The target was the FMN-binding pyridoxamine 5'-phosphate oxidase from Actinomycetes.

Target sequence: MSSSSQTEQQQITFDEVSGLLAEARNYWICTVRPDSRPHAAPVWAVWRNGCVVFSSPDSTVKARNLETNAEATVHLESGDEVVIVDGHATRVDDEDELRALGAAFTEKYGAITGVAYDLVQARSMGMAVISVRAEVVRGWHAGAAFMANRWTLGPDGLPVAQTSVNAADLA

Starting nanobody, numbered sequentially along the chain: EVKLVESGGGLVQPGGSLRLSCAASGSISDFYQMGWYRQTPGKQRDLVADISDSGKTNYGDSVKGRFTISRDNTKNTVYLQMNSLKPEDTAVYYCYGVSDIGPVYWGQGTQVTVSS

Computed backbone of the complex, before any changes:
Amino acid sequence: MSSSSQTEQQQITFDEVSGLLAEARNYWICTVRPDSRPHAAPVWAVWRNGCVVFSSPDSTVKARNLETNAEATVHLESGDEVVIVDGHATRVDDEDELRALGAAFTEKYGAITGVAYDLVQARSMGMAVISVRAEVVRGWHAGAAFMANRWTLGPDGLPVAQTSVNAADLA
Amino acid sequence: EVKLVESGGGLVQPGGSLRLSCAASGSISDFYQMGWYRQTPGKQRDLVADISDSGKTNYGDSVKGRFTISRDNTKNTVYLQMNSLKPEDTAVYYCYGVSDIGPVYWGQGTQVTVSS
């Protein structure tokens, strides 16, 4: 009975975290309201070049919050394979970048939606395309909370520092 | 699969009226916003009108006062009443729908022709 407990204490790697971010269907974005109250909402997104990129109508609470406070946290759904991204949000307006992102969204979600994403057109229709550049990523496996990892990312989206810590210090 | 199905297009004389309908069906039933764009050959697509799930409307400048958009929340359907039609209104009219988390969805389009 005891041998399985030793294999449950594996420390999550950045490659695993990056894979989870790339593969997730749903993401939770947390933003700050003008009155400093928290807000959380689900989004679809792509993980690309160290950024979590999503689209939303300009008029949504999450989009408006990010206009006044660009700090955001994005986390995945699981409490068993935890991934949390802290980052800075910017709007994507470059048309070549929007076309590349549209292709990425279509590759990821096109089978579910049945349609391709045209983010250049969507922007002209009042959709914001928002890129959250990851500055800090935190992750752990359930049962390995004392072996959580914190990565600081550089501007290229690659880790420049790593600290192995107790998950309670990251929560 | 999400589908948007337009109806109500056709040929009408100047000064006449048409009513377009667009019904949404499929796995996404709650659109944040629905509406209409139109396009003539060789030109950019222009906003005609849209309406949010709360009933807020937006109209293109060239159609204000002549067109009315409305929405039946129970049927996930949007309507465009087009009055005082002009030859300049001749176009393919595309229904669109926006959910909070998905892409923009488009119908296949319906032709409106205003001609004497």

All structures and effects on binding described here were computed with a model, and none was measured in the lab.

The first variant was Y32V/Y105F. In the nanobody's CDR1, Y32 had rested against target P57 and hydrogen-bonded to target S59, while Y105 in CDR3 had lain against target V115. The pair was predicted to diminish binding sharply, and the model found no reliable way to dock the variant. Both substitutions removed a hydroxyl, and valine also gave up an aromatic ring, but their effects could not be separated. The starting design remained the current lead.

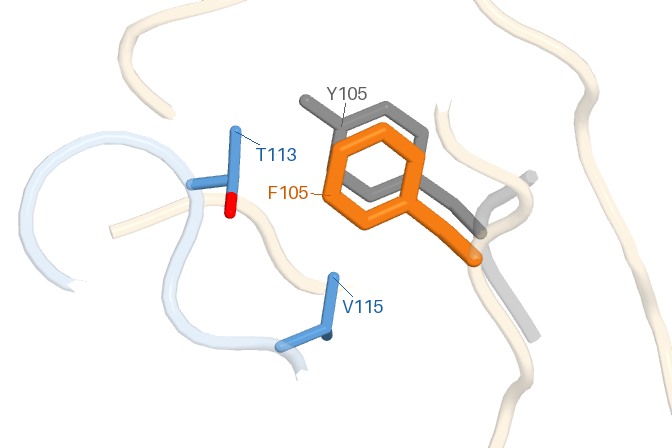
Y105F near target T113 and V115, with the old side chain in gray, the new one in orange and target residues in blue. The close-ups each come from a single predicted structure, whose polar contacts are dashed; the description keeps to bonds found in a majority of the models.

V98L/S99M changed two neighbors in CDR3. V98 had touched target P57 and M127, whereas S99 had only grazed P57. This variant was predicted to boost binding and became the current lead. L98 sat against M127, M99 lightly brushed P57 and M127, and the binder's D100 gained a hydrogen bond to target S56. Longer hydrophobic side chains may have suited the surface around M127, though neither substitution could be credited alone.

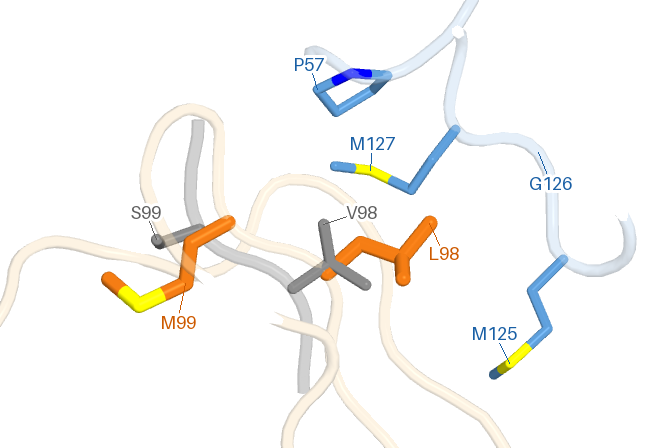
V98L/S99M beside target P57, M125, G126 and M127.

Next came D100E/P103A, also in CDR3. D100 had formed a salt bridge with target K62 as well as its bond to S56, and P103 had nestled among target T113, V115 and Y117. The prediction was that these changes would be severely damaging. No dependable pose emerged. Glutamate kept the charge but may have been too long for the same polar contacts, and alanine may have loosened a loop that proline had held in shape. Either could have been responsible.

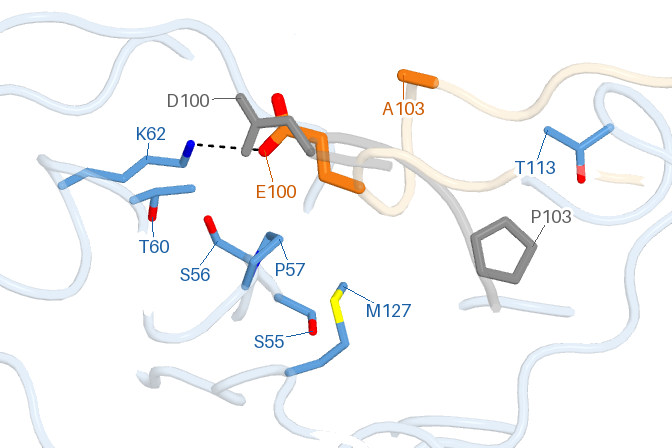
D100E/P103A with target S55, S56, P57, T60, K62, T113 and M127.

Y105F was then tried by itself. In the current lead, the binder's Y105 made only glancing contact with target T113 and V115. Removing its hydroxyl was predicted to diminish binding, and the substitution was dropped. Phenylalanine brushed the same two residues, so the contacts did not explain the loss, although the result suggested that the hydroxyl had some value.

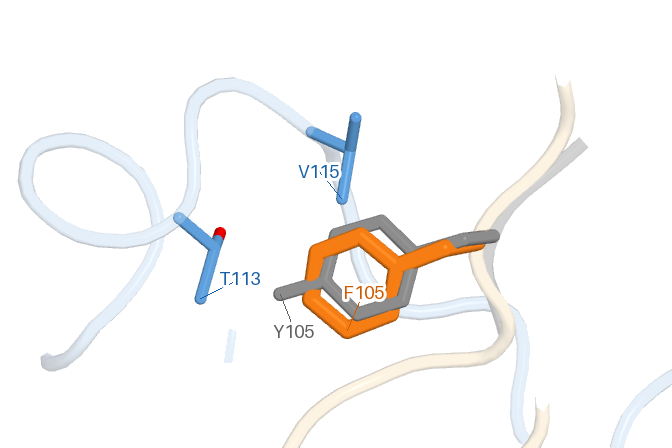
Y105F next to target T113 and V115.

Y32H altered the CDR1 tyrosine, which at this stage lay against target P57 and T60. The substitution was predicted to be tolerated, with about the same binding, and the current lead kept its tyrosine. Histidine held on to P57 but no longer reached T60. Flat rings often stack well against proline, so a smaller ring may have been enough to preserve the useful contact.

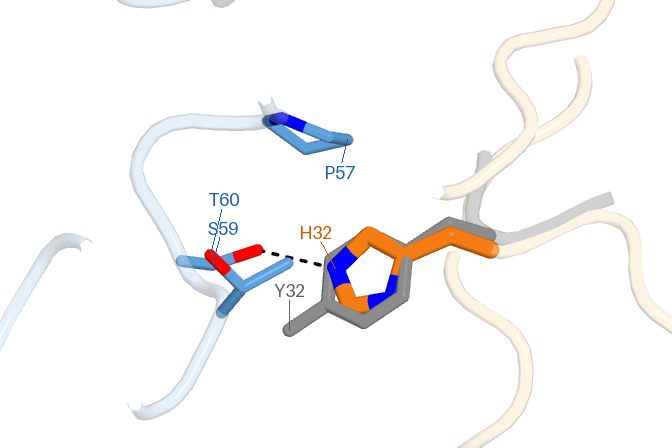
Y32H alongside target P57, S59 and T60.

Y32N/Y105W replaced the binder tyrosine that rested on target P57 and T60, along with the one that skimmed target T113 and V115. Binding was predicted to diminish greatly. N32 scarcely reached P57 and T60, W105 settled against T113, and the binder's D100 lost its hydrogen bond to target S56. Losing the ring over P57 was one plausible cause and the bulk of tryptophan another. The pair was not kept.

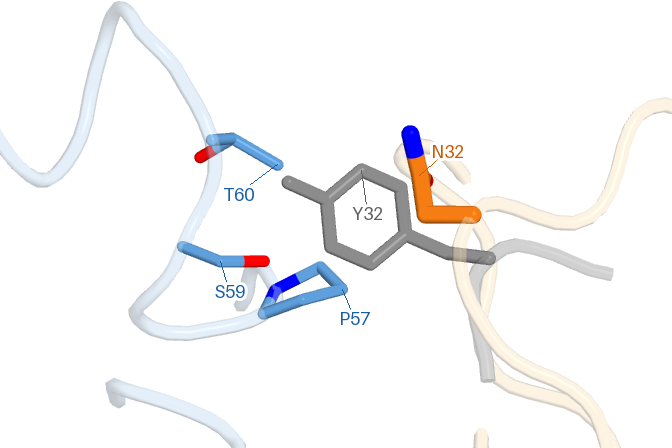
Y32N with target P57, S59 and T60.

M99V shortened a CDR3 side chain that had been only faintly in touch with target P57 and M127. Predicted binding was essentially unchanged, and M99 stayed in the current lead. Valine made the same marginal contacts. Position 99 appeared to lie at the fringe of the interface, where the length of a hydrophobic side chain mattered little.

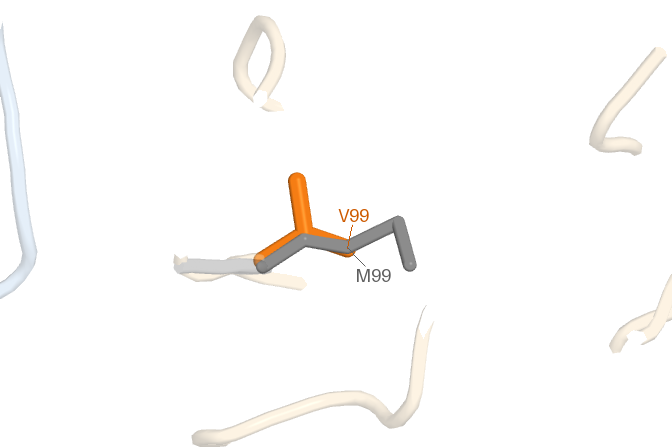
M99V, with no target residue close enough to be drawn.

In L98I/P103K, the affected binder residues were the leucine on target M127 and the proline against target T113, V115 and Y117. Together the substitutions were predicted to be highly damaging. The nanobody adopted a different pose, with I98 now on V115 and Y117 and K103 finding no stable partner. A long, charged lysine was probably a poor match for the largely nonpolar patch that proline had occupied, though the branching of isoleucine may also have disturbed the fit.

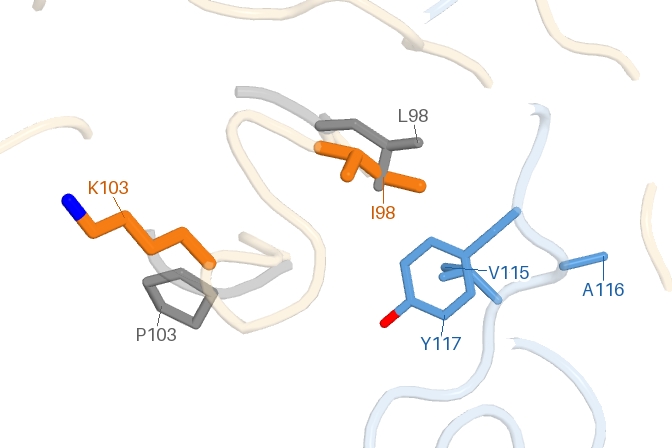
L98I/P103K with target V115, A116 and Y117, showing the old binder laid onto the new pose.

V104W put the largest amino acid at a CDR3 position where valine had touched A122 and M125, both in a target helix. It was predicted to diminish binding drastically. The model could not place the nanobody with confidence, most likely because the space against the helix could not accommodate a double ring.

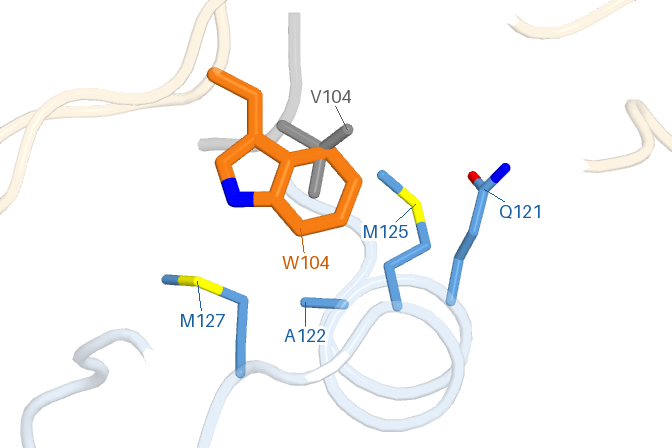
V104W near target Q121, A122, M125 and M127.

V104I added a single carbon to the same valine, next to target A122 and M125. This was predicted to be advantageous, and the variant became the current lead. Isoleucine kept both contacts and extended to target Q121. Elsewhere, the binder's framework Y37 gained a hydrogen bond to Q121, the backbone of its I101 bonded to target S55, and its D100 came to rest on target P57. D100 gave up its links to target S56 and K62, and binder Y32 left target T60. Isoleucine seemed to fill a modest space that tryptophan had overfilled, and the salt bridge was evidently dispensable in this arrangement.

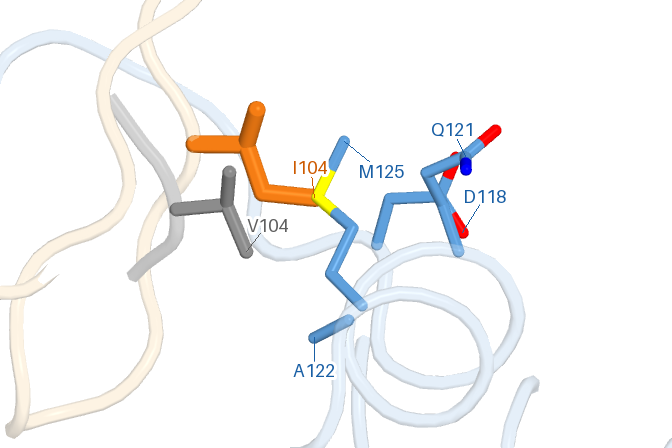
V104I beside target D118, Q121, A122 and M125.

D100F swapped the binder's aspartate, now leaning on target P57, for an aromatic residue. A large drop in predicted binding followed, and aspartate was retained. Phenylalanine touched both P57 and target T60, so the contacts alone did not account for the loss. The loop may have needed a short polar residue here, which would also fit the earlier result with glutamate, although that variant carried a second change.

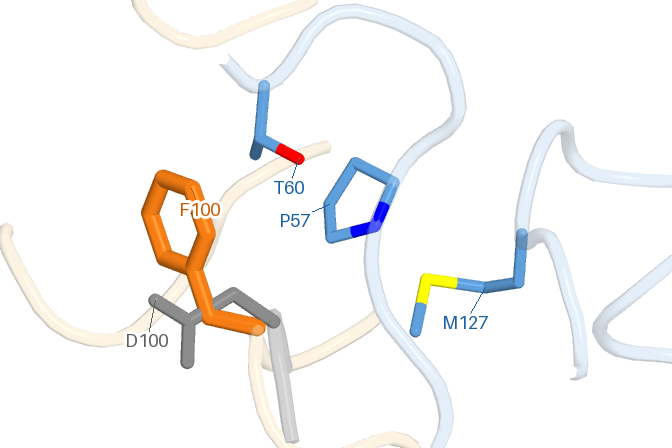
D100F with target P57, T60 and M127.

P103Y replaced the CDR3 proline, which in the current lead sat against target T113 and Y117. Tyrosine was predicted to be very damaging, and no convincing complex formed in the model. As may have happened with lysine, the side chain was probably too large for the space beside these target residues.

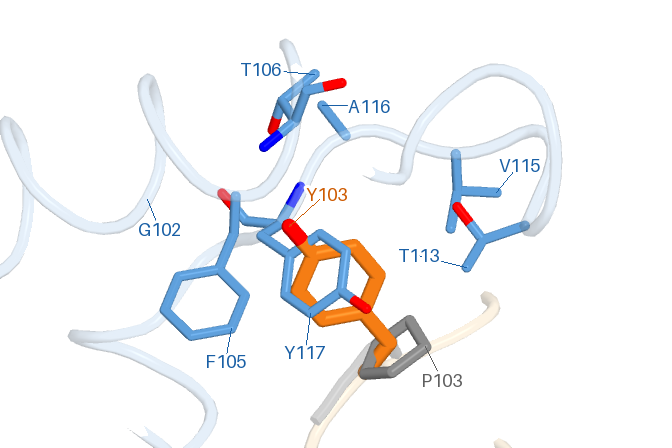
P103Y laid onto the earlier design's pose, with target G102, F105, T106, T113, V115, A116 and Y117.

I101E/P103A combined two CDR3 substitutions. I101 had lain against target W44 and bonded through its backbone to target S55, while P103 had touched target T113 and Y117. The combination was predicted to boost binding and was carried forward as the current lead. E101 kept the W44 contact and both touched and hydrogen-bonded to Y117, and A103 contacted Y117 alone. Glutamate could offer its methylene groups to the aromatic rings and its carboxylate to the tyrosine hydroxyl, perhaps helped by the room that alanine left. P103A had also appeared in the poorly ranked D100E variant, so either D100E had caused that loss or alanine depended on its surroundings.

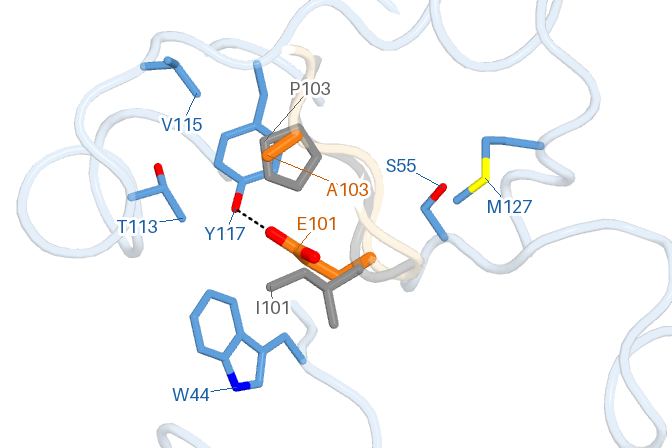
I101E/P103A among target W44, S55, T113, V115, Y117 and M127.

L98V/Y105K followed. The binder's L98 now spanned target M125 and M127, and its Y105 lay on target V115 while hydrogen-bonding to the backbone of target T113. These substitutions were predicted to diminish binding steeply, leaving no trustworthy pose. Valine had less reach toward the methionines, and lysine lacked tyrosine's ring and hydroxyl. Since the starting design had docked with V98, lysine was the likelier problem, but the variant did not isolate it.

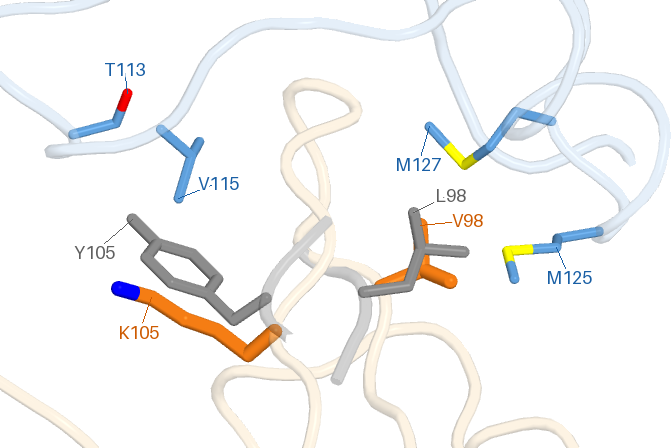
L98V/Y105K with target T113, V115, M125 and M127.

A103L/Y105L introduced two leucines into CDR3, replacing the alanine on target Y117 and the tyrosine that engaged target V115 and the T113 backbone. The result was predicted to be strongly damaging. L103 touched T113, V115 and Y117, while L105 kept V115 without the hydrogen bond. The binder's E101 lost both its packing and its bond to Y117, and its D100 came away from target P57. The larger residue at 103 may have displaced E101, with the missing hydroxyl at 105 possibly adding to the cost.

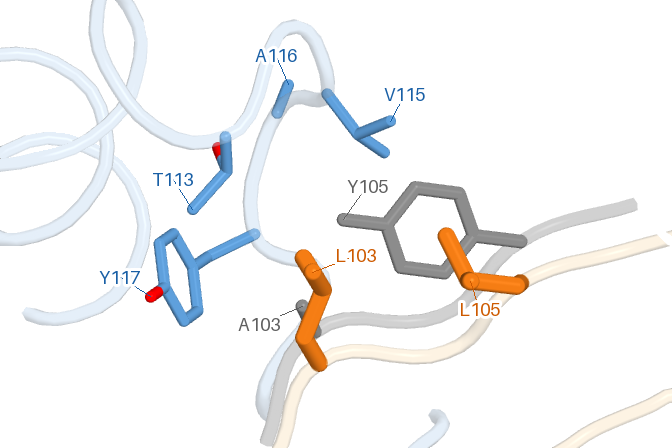
A103L/Y105L near target T113, V115, A116 and Y117.

A103P restored the original proline in place of the alanine that touched target Y117. This reversal was predicted to diminish binding substantially, so alanine stayed. Proline contacted target T113, V115 and Y117, but the pose shifted, and three binder residues lost interactions: Y37 with target Q121, L98 with target M125 and D100 with target P57. Alanine therefore mattered in the presence of E101. Proline had been workable beside I101, so its rigid ring may have been incompatible with the loop shape that glutamate favored.

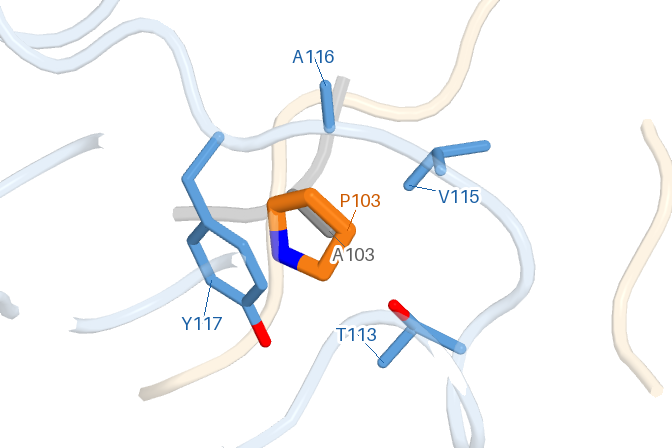
A103P beside target T113, V115, A116 and Y117.

The best design overall was the I101E/P103A variant, which differed from the start by V98L/S99M/I101E/P103A/V104I. It had a confidently modelled interface and was predicted to bind far better than the starting nanobody.

Final sequence: EVKLVESGGGLVQPGGSLRLSCAASGSISDFYQMGWYRQTPGKQRDLVADISDSGKTNYGDSVKGRFTISRDNTKNTVYLQMNSLKPEDTAVYYCYGLMDEGAIYWGQGTQVTVSS

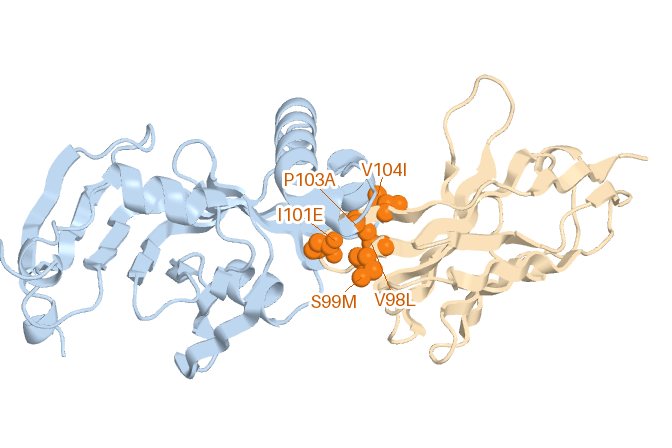
The whole final complex, with the target in pale blue, the binder in pale orange and the side chains that differ from the start as orange spheres.

Against this target, the predictions favored a binder that covered the Q121, A122 and M125 helix and nearby M127 with well-fitted hydrophobic side chains. Isoleucine at binder position 104 did better than valine or tryptophan, and L98 bridged the two methionines. The binder's Y37, Y96 and W106 also lay on M125, with hydrogen bonds from Y37 to Q121 and from Q33 to the M125 backbone, though these four positions were never varied.

Around target W44 and Y117, the preferred combination was glutamate at binder position 101 with a small alanine at 103. Tyrosine was favored at 105, where it could cover target V115 and bond to the T113 backbone. Near target P57, the predictions supported a ring at 32, either tyrosine or histidine, and a short aspartate at 100, while 99 accepted methionine or valine. The changes to avoid were bulky residues at 100, 103 or 104, proline at 103 alongside E101, and replacement of Y105. Extra contacts often came with poorer predicted binding when they disturbed the rest of the interface.